User: What surface of the target does this nanobody cover, and what are the starting sequences?

Model: It covers a helical face of a DUF4296 domain-containing protein from Catalimonadaceae, where aromatic and other nonpolar side chains lie among charged ones. All structures and binding changes here are a model's predictions, not measurements.

Target: MRNLVIYFLIICFTGFACNTPDELIQRPANLLSKKQMTSLLIDLHLAEAKMSYTNVRSADSLEMLYRNYEYAIFEEHGVTDSAYFRSYEYYLDHMEQMEEIYTAVVDSFSVMNSQEKAKDLEIANR

Starting nanobody: QVQLQESGGGLVQAGGSLRLSCAASGSSSSIFAGGWYRQAPGKQREFVAISLGSLTLYAGSVKGRFTISRDNAKNTVYLQMNSLEPEDTAVYYCNVFIEKTFYWGQGTQVTVSA

A model of the two together, with the target as the first chain:
């Protein structure tokens, strides 16, 4: 039979419970910020859209083309593919933060579409 | 108002296959991201797979056995589950991001018998 009451009272009497370091849920050293993830996802989606206009017909050639775009995007952002995928896995466990990231990406595309429509109206009114 | 219709669950023997479907209706918007989570009895919900554009990501326990795909014209996400194991027994939840909000399916039971 364990004396949990005695053990609990000893902790209370010592007064050290408040001094125990909280286990910080620290960002992994290579965790991308929400802003970095947002910028990356915007560029990756734009690259995928560019591929829909290519005349490349084989699935293997399309995959190679996308991987080339992906590599270039990671290089421009100064990130590794492992940092991107580990950060994505982290945010998949933190859905509130992932919602902020996805919302920012969607909002960016809405702004781009509105700017395209404004240009179309400007041209029509020439 | 967005509505999700899940289907394709059921009972299957170990080594068998199932295909889950999740169709979004009630929106003129396309699914931005679609995925699957699962919850076994007495366990926390865990990530299974996600599709976002050309990005696909799988939990390590299902990689090579499960395949996520989607049909943007039908606003539908699919999970092809092959080489099923008893440890895959769970309620599978569709999760989609559409209209700037995550929506969850009602869940579909997948039971894998030895």
């Amino acid at each position: 039979m364990r004396n949990l009451v005695i053990y609990f009272l000893i902790i209370c009497f010592t007064g050290f419970a408040c001094n125990t370091p909280d286990e910080l849920i620290q960002r992994p050293a290579n965790l991308l910020s929400k802003k970095q993830m947002t910028s990356l996802l915007i560029d990756l989606h734009l690259a995928e859209a560019k591929m829909s206009y290519t005349n490349v017909r084989s699935a293997d050639s399309l995959e190679m083309l996308y991987r080339n775009y992906e590599y270039a995007i990671f290089e421009e952002h100064g990130v590794t593919d492992s940092a991107y995928f580990r950060s994505y896995e982290y945010y998949l466990d933190h859905m509130e933060q992932m919602e902020e990231i996805y919302t920012a990406v969607v909002d960016s595309f809405s702004v781009m579409n509105s700017q395209e429509k404004a240009k179309d109206l400007e041209i029509a009114n020439r | 108002q967005v509505q999700l219709q899940e289907s394709g669950g059921g009972l299957v023997q170990a080594g068998g296959s199932l295909r889950l479907s999740c169709a979004a209706s009630g929106s003129s918007s396309s699914i931005f991201a679609g995925g699957w989570y699962r919850q076994a009895p007495g366990k926390q919900r865990e990530f299974v797979a996600i599709s976002l554009g050309s990005l696909t990501l799988y939990a390590g326990s299902v990689k090579g056995r499960f395949t996520i795909s989607r049909d943007n014209a039908k606003n539908t996400v699919y999970l092809q589950m092959n080489s099923l194991e008893p440890e895959d027994t769970a309620v599978y939840y569709c999760n989609v991001f559409i209209e700037k909000t995550f929506y969850w399916g009602q869940g579909t039971q997948v039971t894998v018998s030895a």

Numbering runs sequentially along each chain, with no antibody scheme. Each variant edits the current lead, initially this nanobody, and is compared with it.

User: What does F102N do in CDR3?

Model: Predicted binding is much weaker. The binder's F102 rests against target M95, M98, E99 and Y102, and with asparagine the model finds no reliable placement. A small polar amide probably cannot cover this largely nonpolar patch.

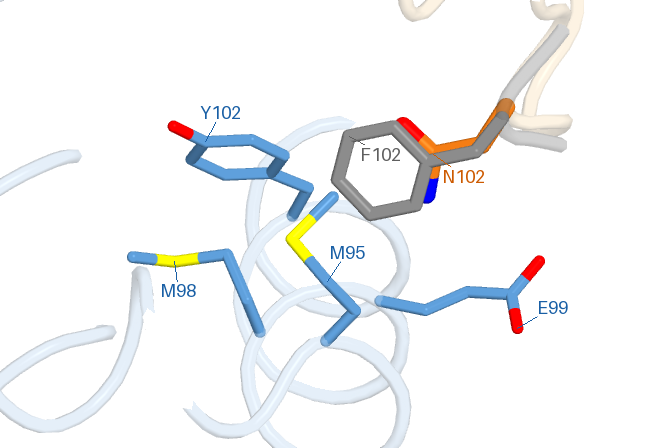
F102N overlaid on the earlier pose near target M95, M98, E99 and Y102, with the old side chain gray, the new orange and target residues blue. These views use one predicted model apiece and draw its polar contacts as dashes; a bond that most other predictions lack is treated as absent in the text.

User: And S54T in CDR2?

Model: The predicted effect is neutral, so the lead stays. Threonine keeps serine's backbone hydrogen bond to target E48 and adds another bond to that residue. Contacts with target Y66, H45, Y84 and F85 are lost, perhaps cancelling the gain.

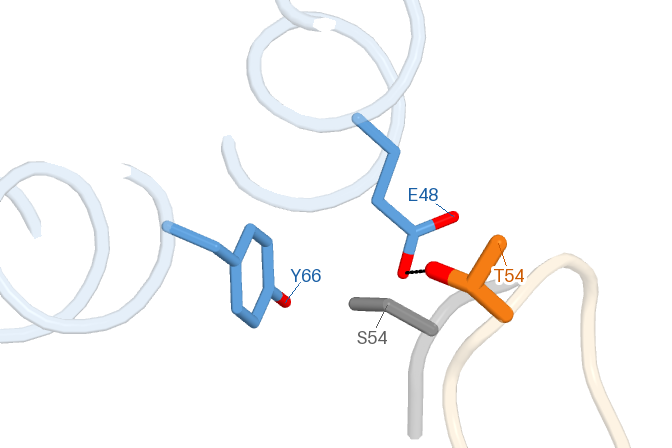
S54T with target E48 and Y66.

User: What about L57E, further along CDR2?

Model: It is expected to hurt. The leucine only grazes target F85, Y88, E89 and L92, and the variant's pose is uncertain. A carboxylate may sit poorly among nonpolar groups and beside another glutamate.

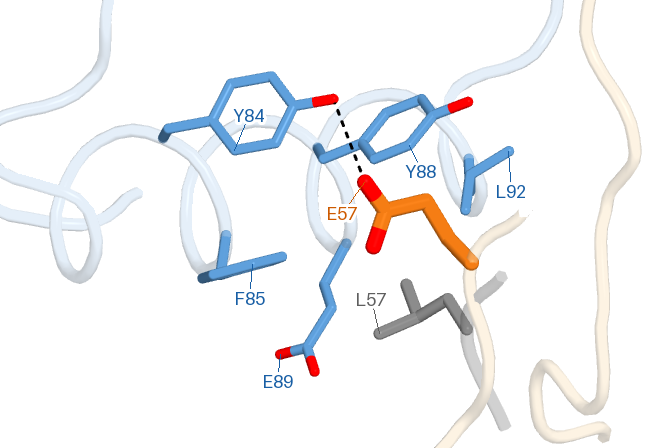
L57E with target Y84, F85, Y88, E89 and L92.

User: How does A33H+L52I+G53K fare?

Model: It is predicted to destabilize the complex greatly, leaving no dependable pose. In the lead, CDR1's A33 touches target Y102, while CDR2's L52 meets target L41, H45, Y88 and Y102, and G53 skims H45 and E48. Crowding is plausible, but no single edit can be blamed.

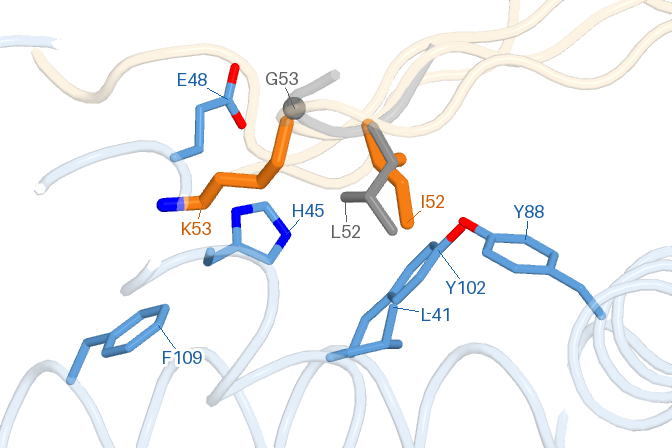
L52I and G53K overlaid on the earlier pose near target H45, E48, Y88 and Y102.

User: And G53E+L55S, both in CDR2?

Model: The predicted effect is strongly negative, with no trustworthy placement. Glutamate would bring a like charge near target E48, and serine would give up leucine's cover of target Y84, F85 and Y88. Either could matter.

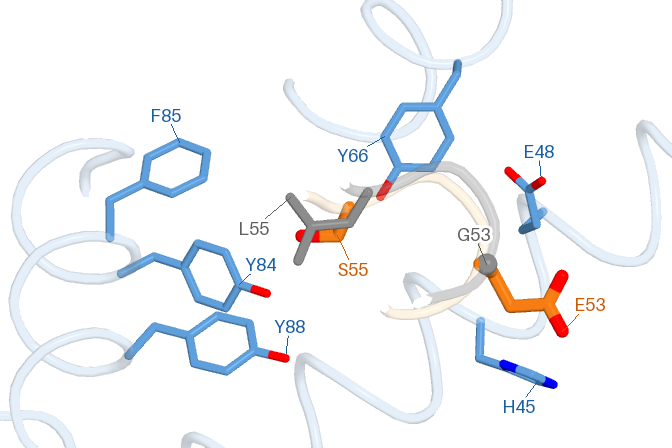
G53E and L55S with target H45, E48, Y84, F85 and Y88.

User: What happens with L52R?

Model: Predicted binding is far weaker, and the model cannot settle on a pose. Arginine would put a charge where leucine nestles among target L41, H45, Y88 and Y102, probably without a partner to compensate for burying it.

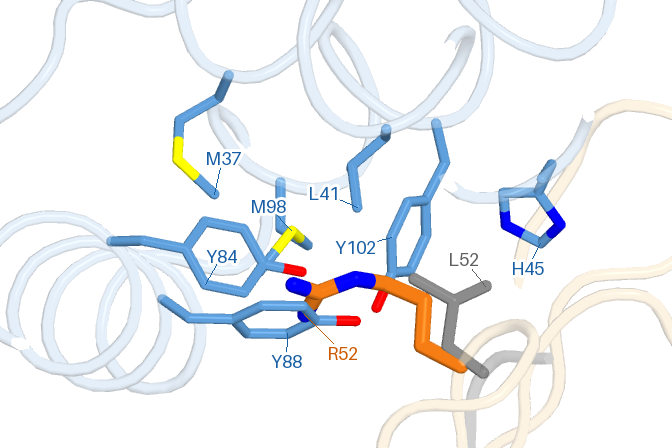
L52R overlaid on the earlier pose near target L41, H45, Y88 and Y102.

User: What about S54F?

Model: It is predicted to stabilize the complex and becomes the current lead. The backbone bond to target E48 survives, and the ring extends serine's contact with Y66 to E48, M51 and L62. Covering that surface seems to outweigh two losses: binder L52 leaves target Y102, and binder L55 leaves target Y84.

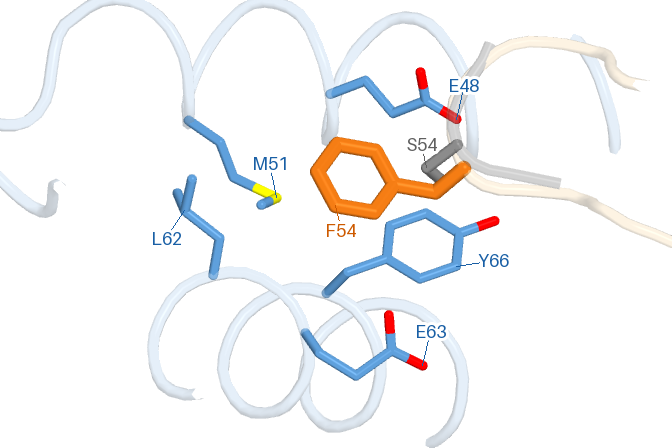
S54F with target E48, M51, L62 and Y66.

User: How does A33R+F102W do?

Model: It is expected to hurt badly. Both original residues touch target Y102, with the binder's F102 also against M95, M98 and E99. The variant has no reliable pose, so contacts cannot explain the result, though two larger side chains may crowd this lead's interface.

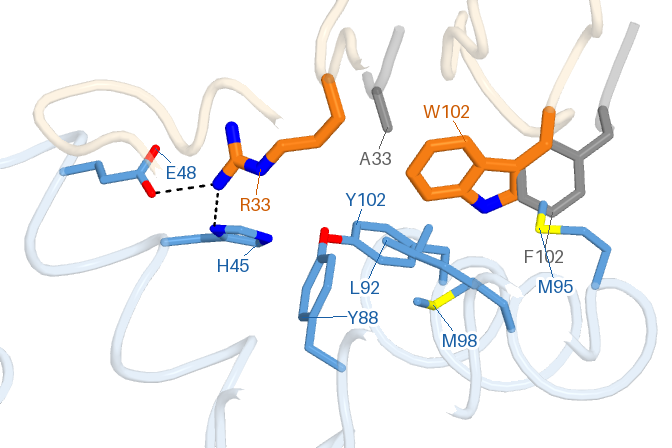
A33R and F102W with target H45, E48, M95, M98 and Y102.

User: And G53A+F54W?

Model: Predicted binding is much weaker. Alanine presses on target E48, which glycine only brushed. Tryptophan hydrogen-bonds to E48 and still meets M51 and Y66, but loses L62. The pair may be too bulky, although the contacts show no clear cause.

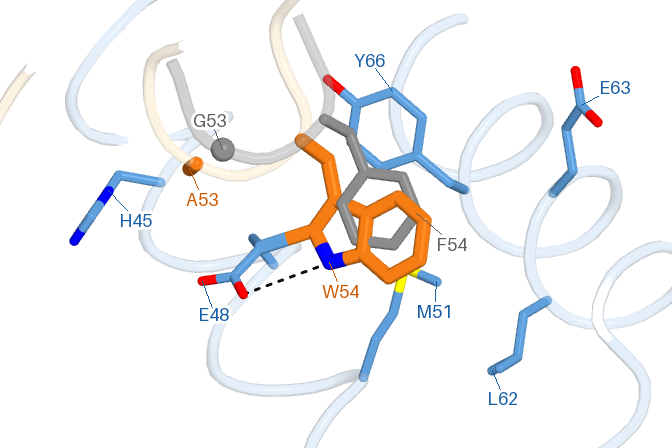
G53A and F54W with target E48, M51, L62 and Y66.

User: What does F97Y do in CDR3?

Model: The predicted effect is negative. The ring stays against target E99 and Y102, while nonpolar contact with T103 gives way to hydrogen bonds. Binder T101 gains a bond to E99, but binder L55 and K100 lose target F85 and V106, respectively. The new bonds may not repay the lost packing.

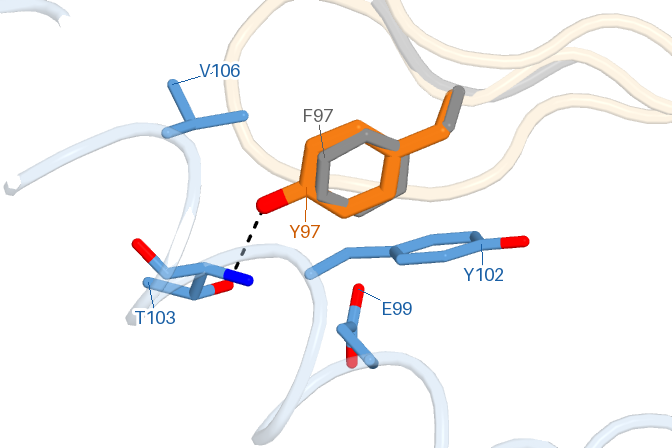
F97Y with target E99, Y102, T103 and V106.

User: What about F32V+L52F+L55N?

Model: Predicted binding is stronger, and all three edits enter the current lead. In CDR1, valine keeps target Y102 but gives up H45, V105 and V106. Binder F52 trades target H45 for Y84 and F85 while keeping Y88. Binder N55 leaves Y88, stays by F85 and hydrogen-bonds to target R67 and E70, and the backbone bond of binder F54 moves from E48 to R67.

CDR2 seems to divide the work anew, with a ring on the aromatic cluster and an amide at its charged edge, though no edit earns the credit alone.

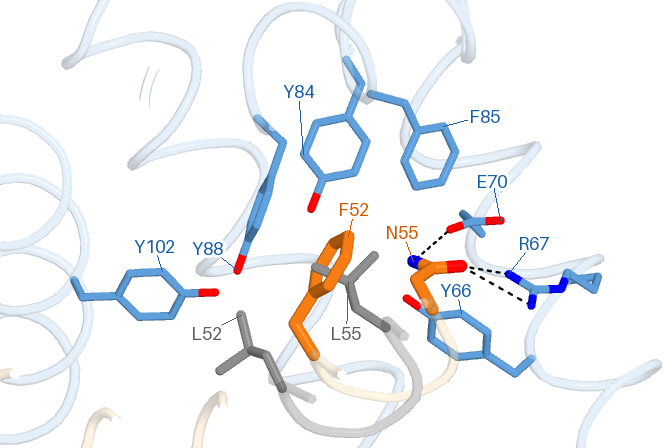
L52F and L55N with target R67, E70, Y84, F85 and Y88.

User: And N55S?

Model: It is predicted to destabilize the complex severely. Serine still touches target F85, but the bonds to R67 and E70 vanish, the pose shifts and binder F54 loses target E48. Asparagine's longer reach, with both a donor and an acceptor, probably anchors the loop.

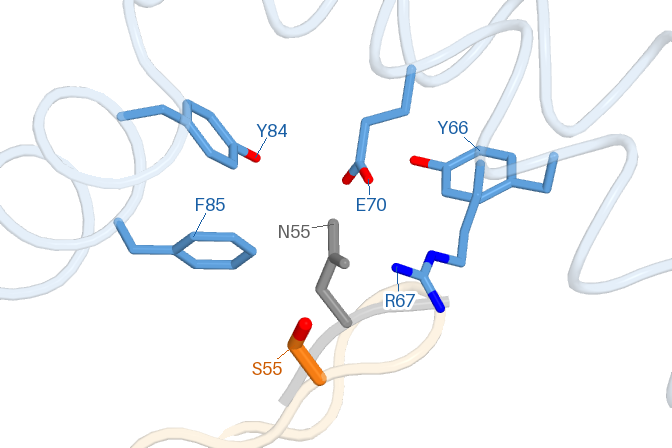
N55S with target R67, E70 and F85.

User: How does F54V fare?

Model: Predicted binding is far weaker, with no credible pose. In this lead, phenylalanine lies against target E48, M51, E63 and Y66. A short, branched valine probably cannot span that surface.

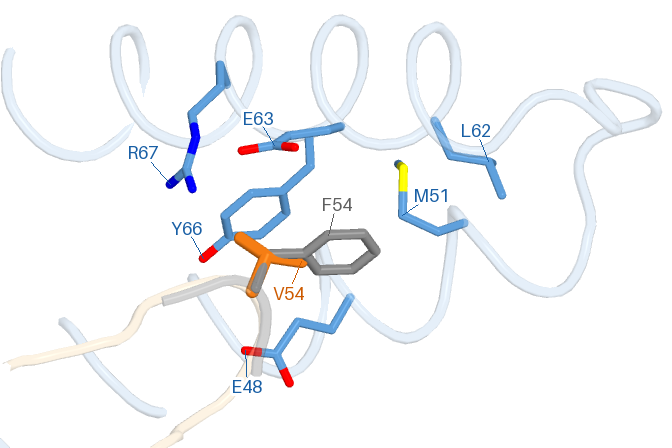
F54V overlaid on the earlier pose near target E48, M51, E63, Y66 and R67.

User: What about N55D+F97V?

Model: The predicted effect is strongly negative. Aspartate forms a salt bridge with target R67 but sits near the like charge of E70, formerly a hydrogen-bond partner. Valine keeps target Y102 and loses V106. Binder T101 also loses its bond to target E99, while binder R70 gains a salt bridge to target E48. Repulsion and reduced packing could both contribute.

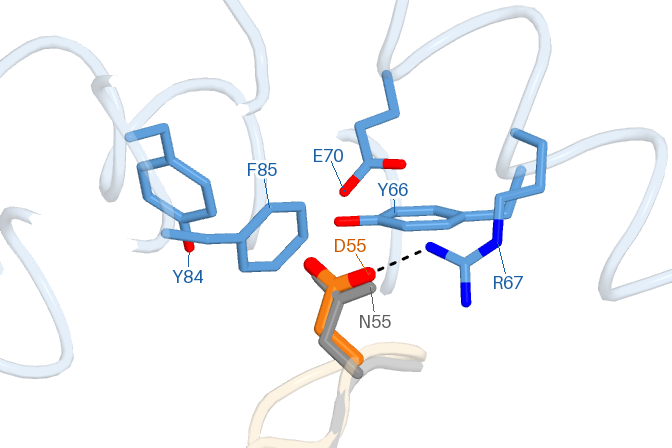
N55D with target R67, E70 and F85.

User: And G53N+F102H?

Model: The pair is expected to hurt. Asparagine goes beyond glycine's faint contact, bonding to target E48 and touching Y66. Histidine keeps only target E99, dropping M95, M98 and Y102, and binder K100 loses its links to target T103 and D107. A loosened CDR3 is a plausible cause, though the edits are not separated.

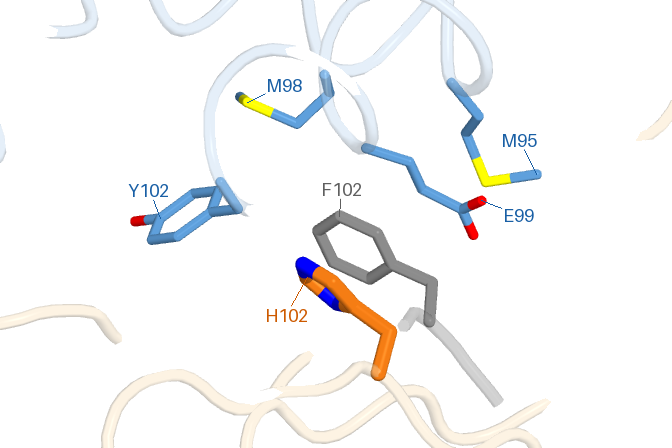
F102H with target M95, M98, E99 and Y102.

User: What does F54Y+K100R do?

Model: It is expected to help, and becomes the current lead. Tyrosine keeps target E48, M51, Y66 and the backbone bond to R67, but loses E63. In CDR3, arginine keeps lysine's backbone bond to target T103 and salt bridge with D107, but loses V106. Both retain the main chemistry of their sites, and the contacts do not explain the gain.

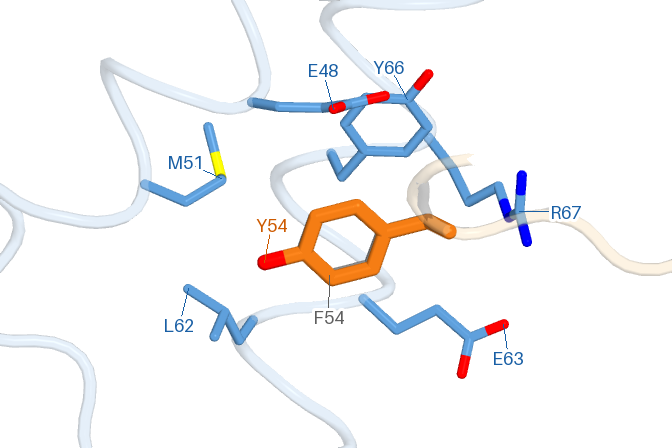
F54Y with target E48, M51, E63, Y66 and R67.

User: What about F52L+Y54F?

Model: Predicted binding is much weaker, and the pose becomes uncertain. The lead's F52 meets target Y84, F85 and Y88, and its Y54 meets E48, M51 and Y66. Since the previous lead accommodates F54, suspicion falls on leucine, which may cover the aromatic cluster poorly now that binder L55 is gone.

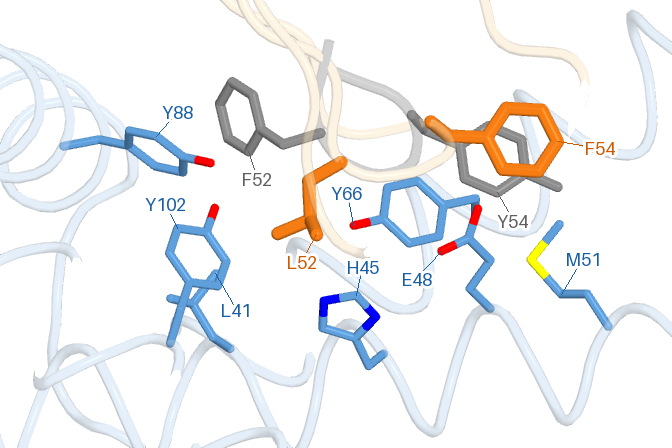
F52L and Y54F with target E48, M51, Y66 and Y88.

User: And A33R alone?

Model: The predicted effect is negative. Arginine touches target Y102 as alanine does, and binder I50 loses target Y88. The added charge finds no partner, which may account for the cost.

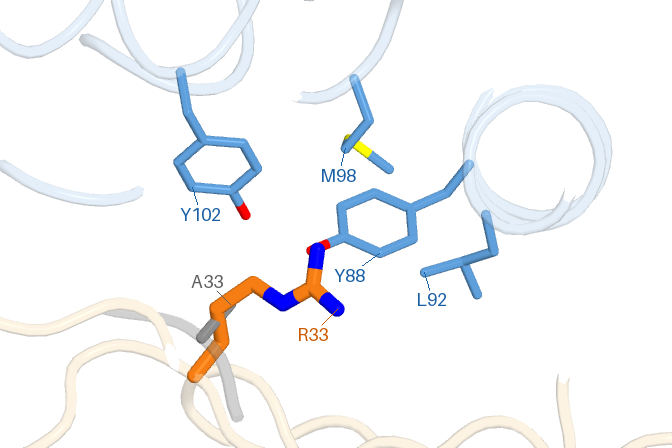
A33R with target Y88, L92, M98 and Y102.

User: How does A33R+F102W fare on this lead?

Model: Predicted binding is essentially unchanged, so the lead stays. Arginine now hydrogen-bonds to target H45, Y88 and Y102 and forms a salt bridge with E48. Tryptophan keeps phenylalanine's partners, target M95, M98, E99 and Y102. Framework contacts grow, but binder V32, I50 and Y54 each lose a partner.

Tryptophan appears to offset the cost of A33R, perhaps by repositioning the arginine. The same pair is strongly unfavorable in the predictions for an earlier lead, so its effect depends on the surrounding residues.

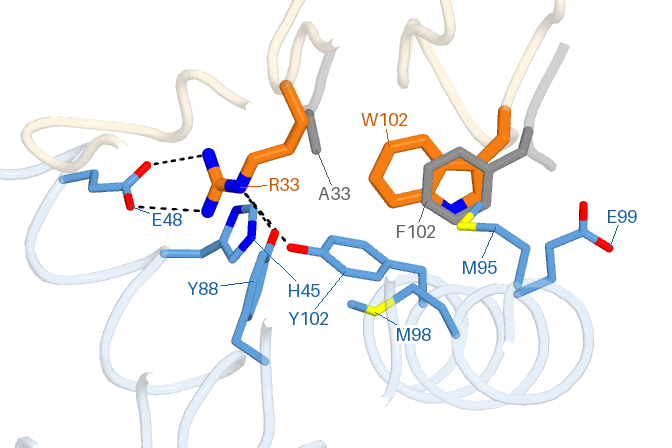
A33R and F102W with target H45, E48, Y88, M95, M98 and Y102.

User: Which design comes out best overall?

Model: The one carrying F32V+L52F+S54Y+L55N+K100R. Its predicted binding is far stronger than the starting nanobody's, and the model is confident of its interface.

Final nanobody: QVQLQESGGGLVQAGGSLRLSCAASGSSSSIVAGGWYRQAPGKQREFVAISFGYNTLYAGSVKGRFTISRDNAKNTVYLQMNSLEPEDTAVYYCNVFIERTFYWGQGTQVTVSA

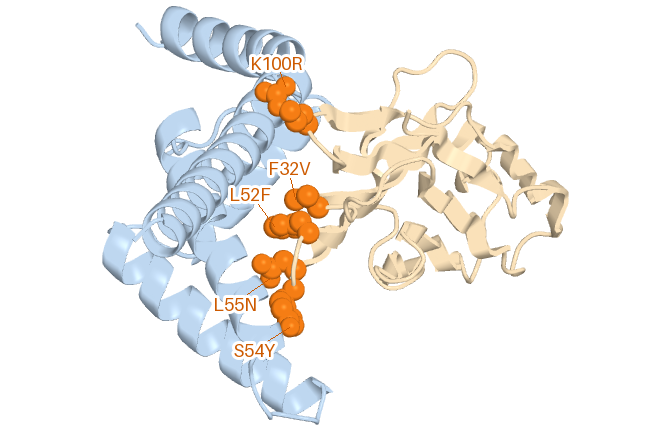
The final complex, with the target pale blue, the binder pale orange and side chains that differ from the start as orange spheres.

User: What does this target want from a binder?

Model: The predictions favor aromatic rings on its nonpolar patches and matched polar groups at their edges. In CDR2, that means phenylalanine at 52 against target Y84, F85 and Y88, and tyrosine or phenylalanine at 54 against target E48, M51 and Y66. Asparagine at 55 complements them by bridging target R67 and E70.

In CDR3, they favor phenylalanine at 97 against target Y102 and V106, and a large aromatic at 102 against target M95, M98, E99 and Y102. Every lead also has a positive charge at 100 for target D107, and framework Y37 and F47 meet target L92 in both the starting and final designs.

They disfavor arginine at binder position 52, valine at 54, serine at 55, glutamate at 57, tyrosine at 97 and asparagine at 102. Alanine at 33 and glycine at 53 are the safer choices, although glycine is only ever replaced alongside other edits. Extra hydrogen bonds or salt bridges do not reliably improve predicted binding when packing is lost elsewhere.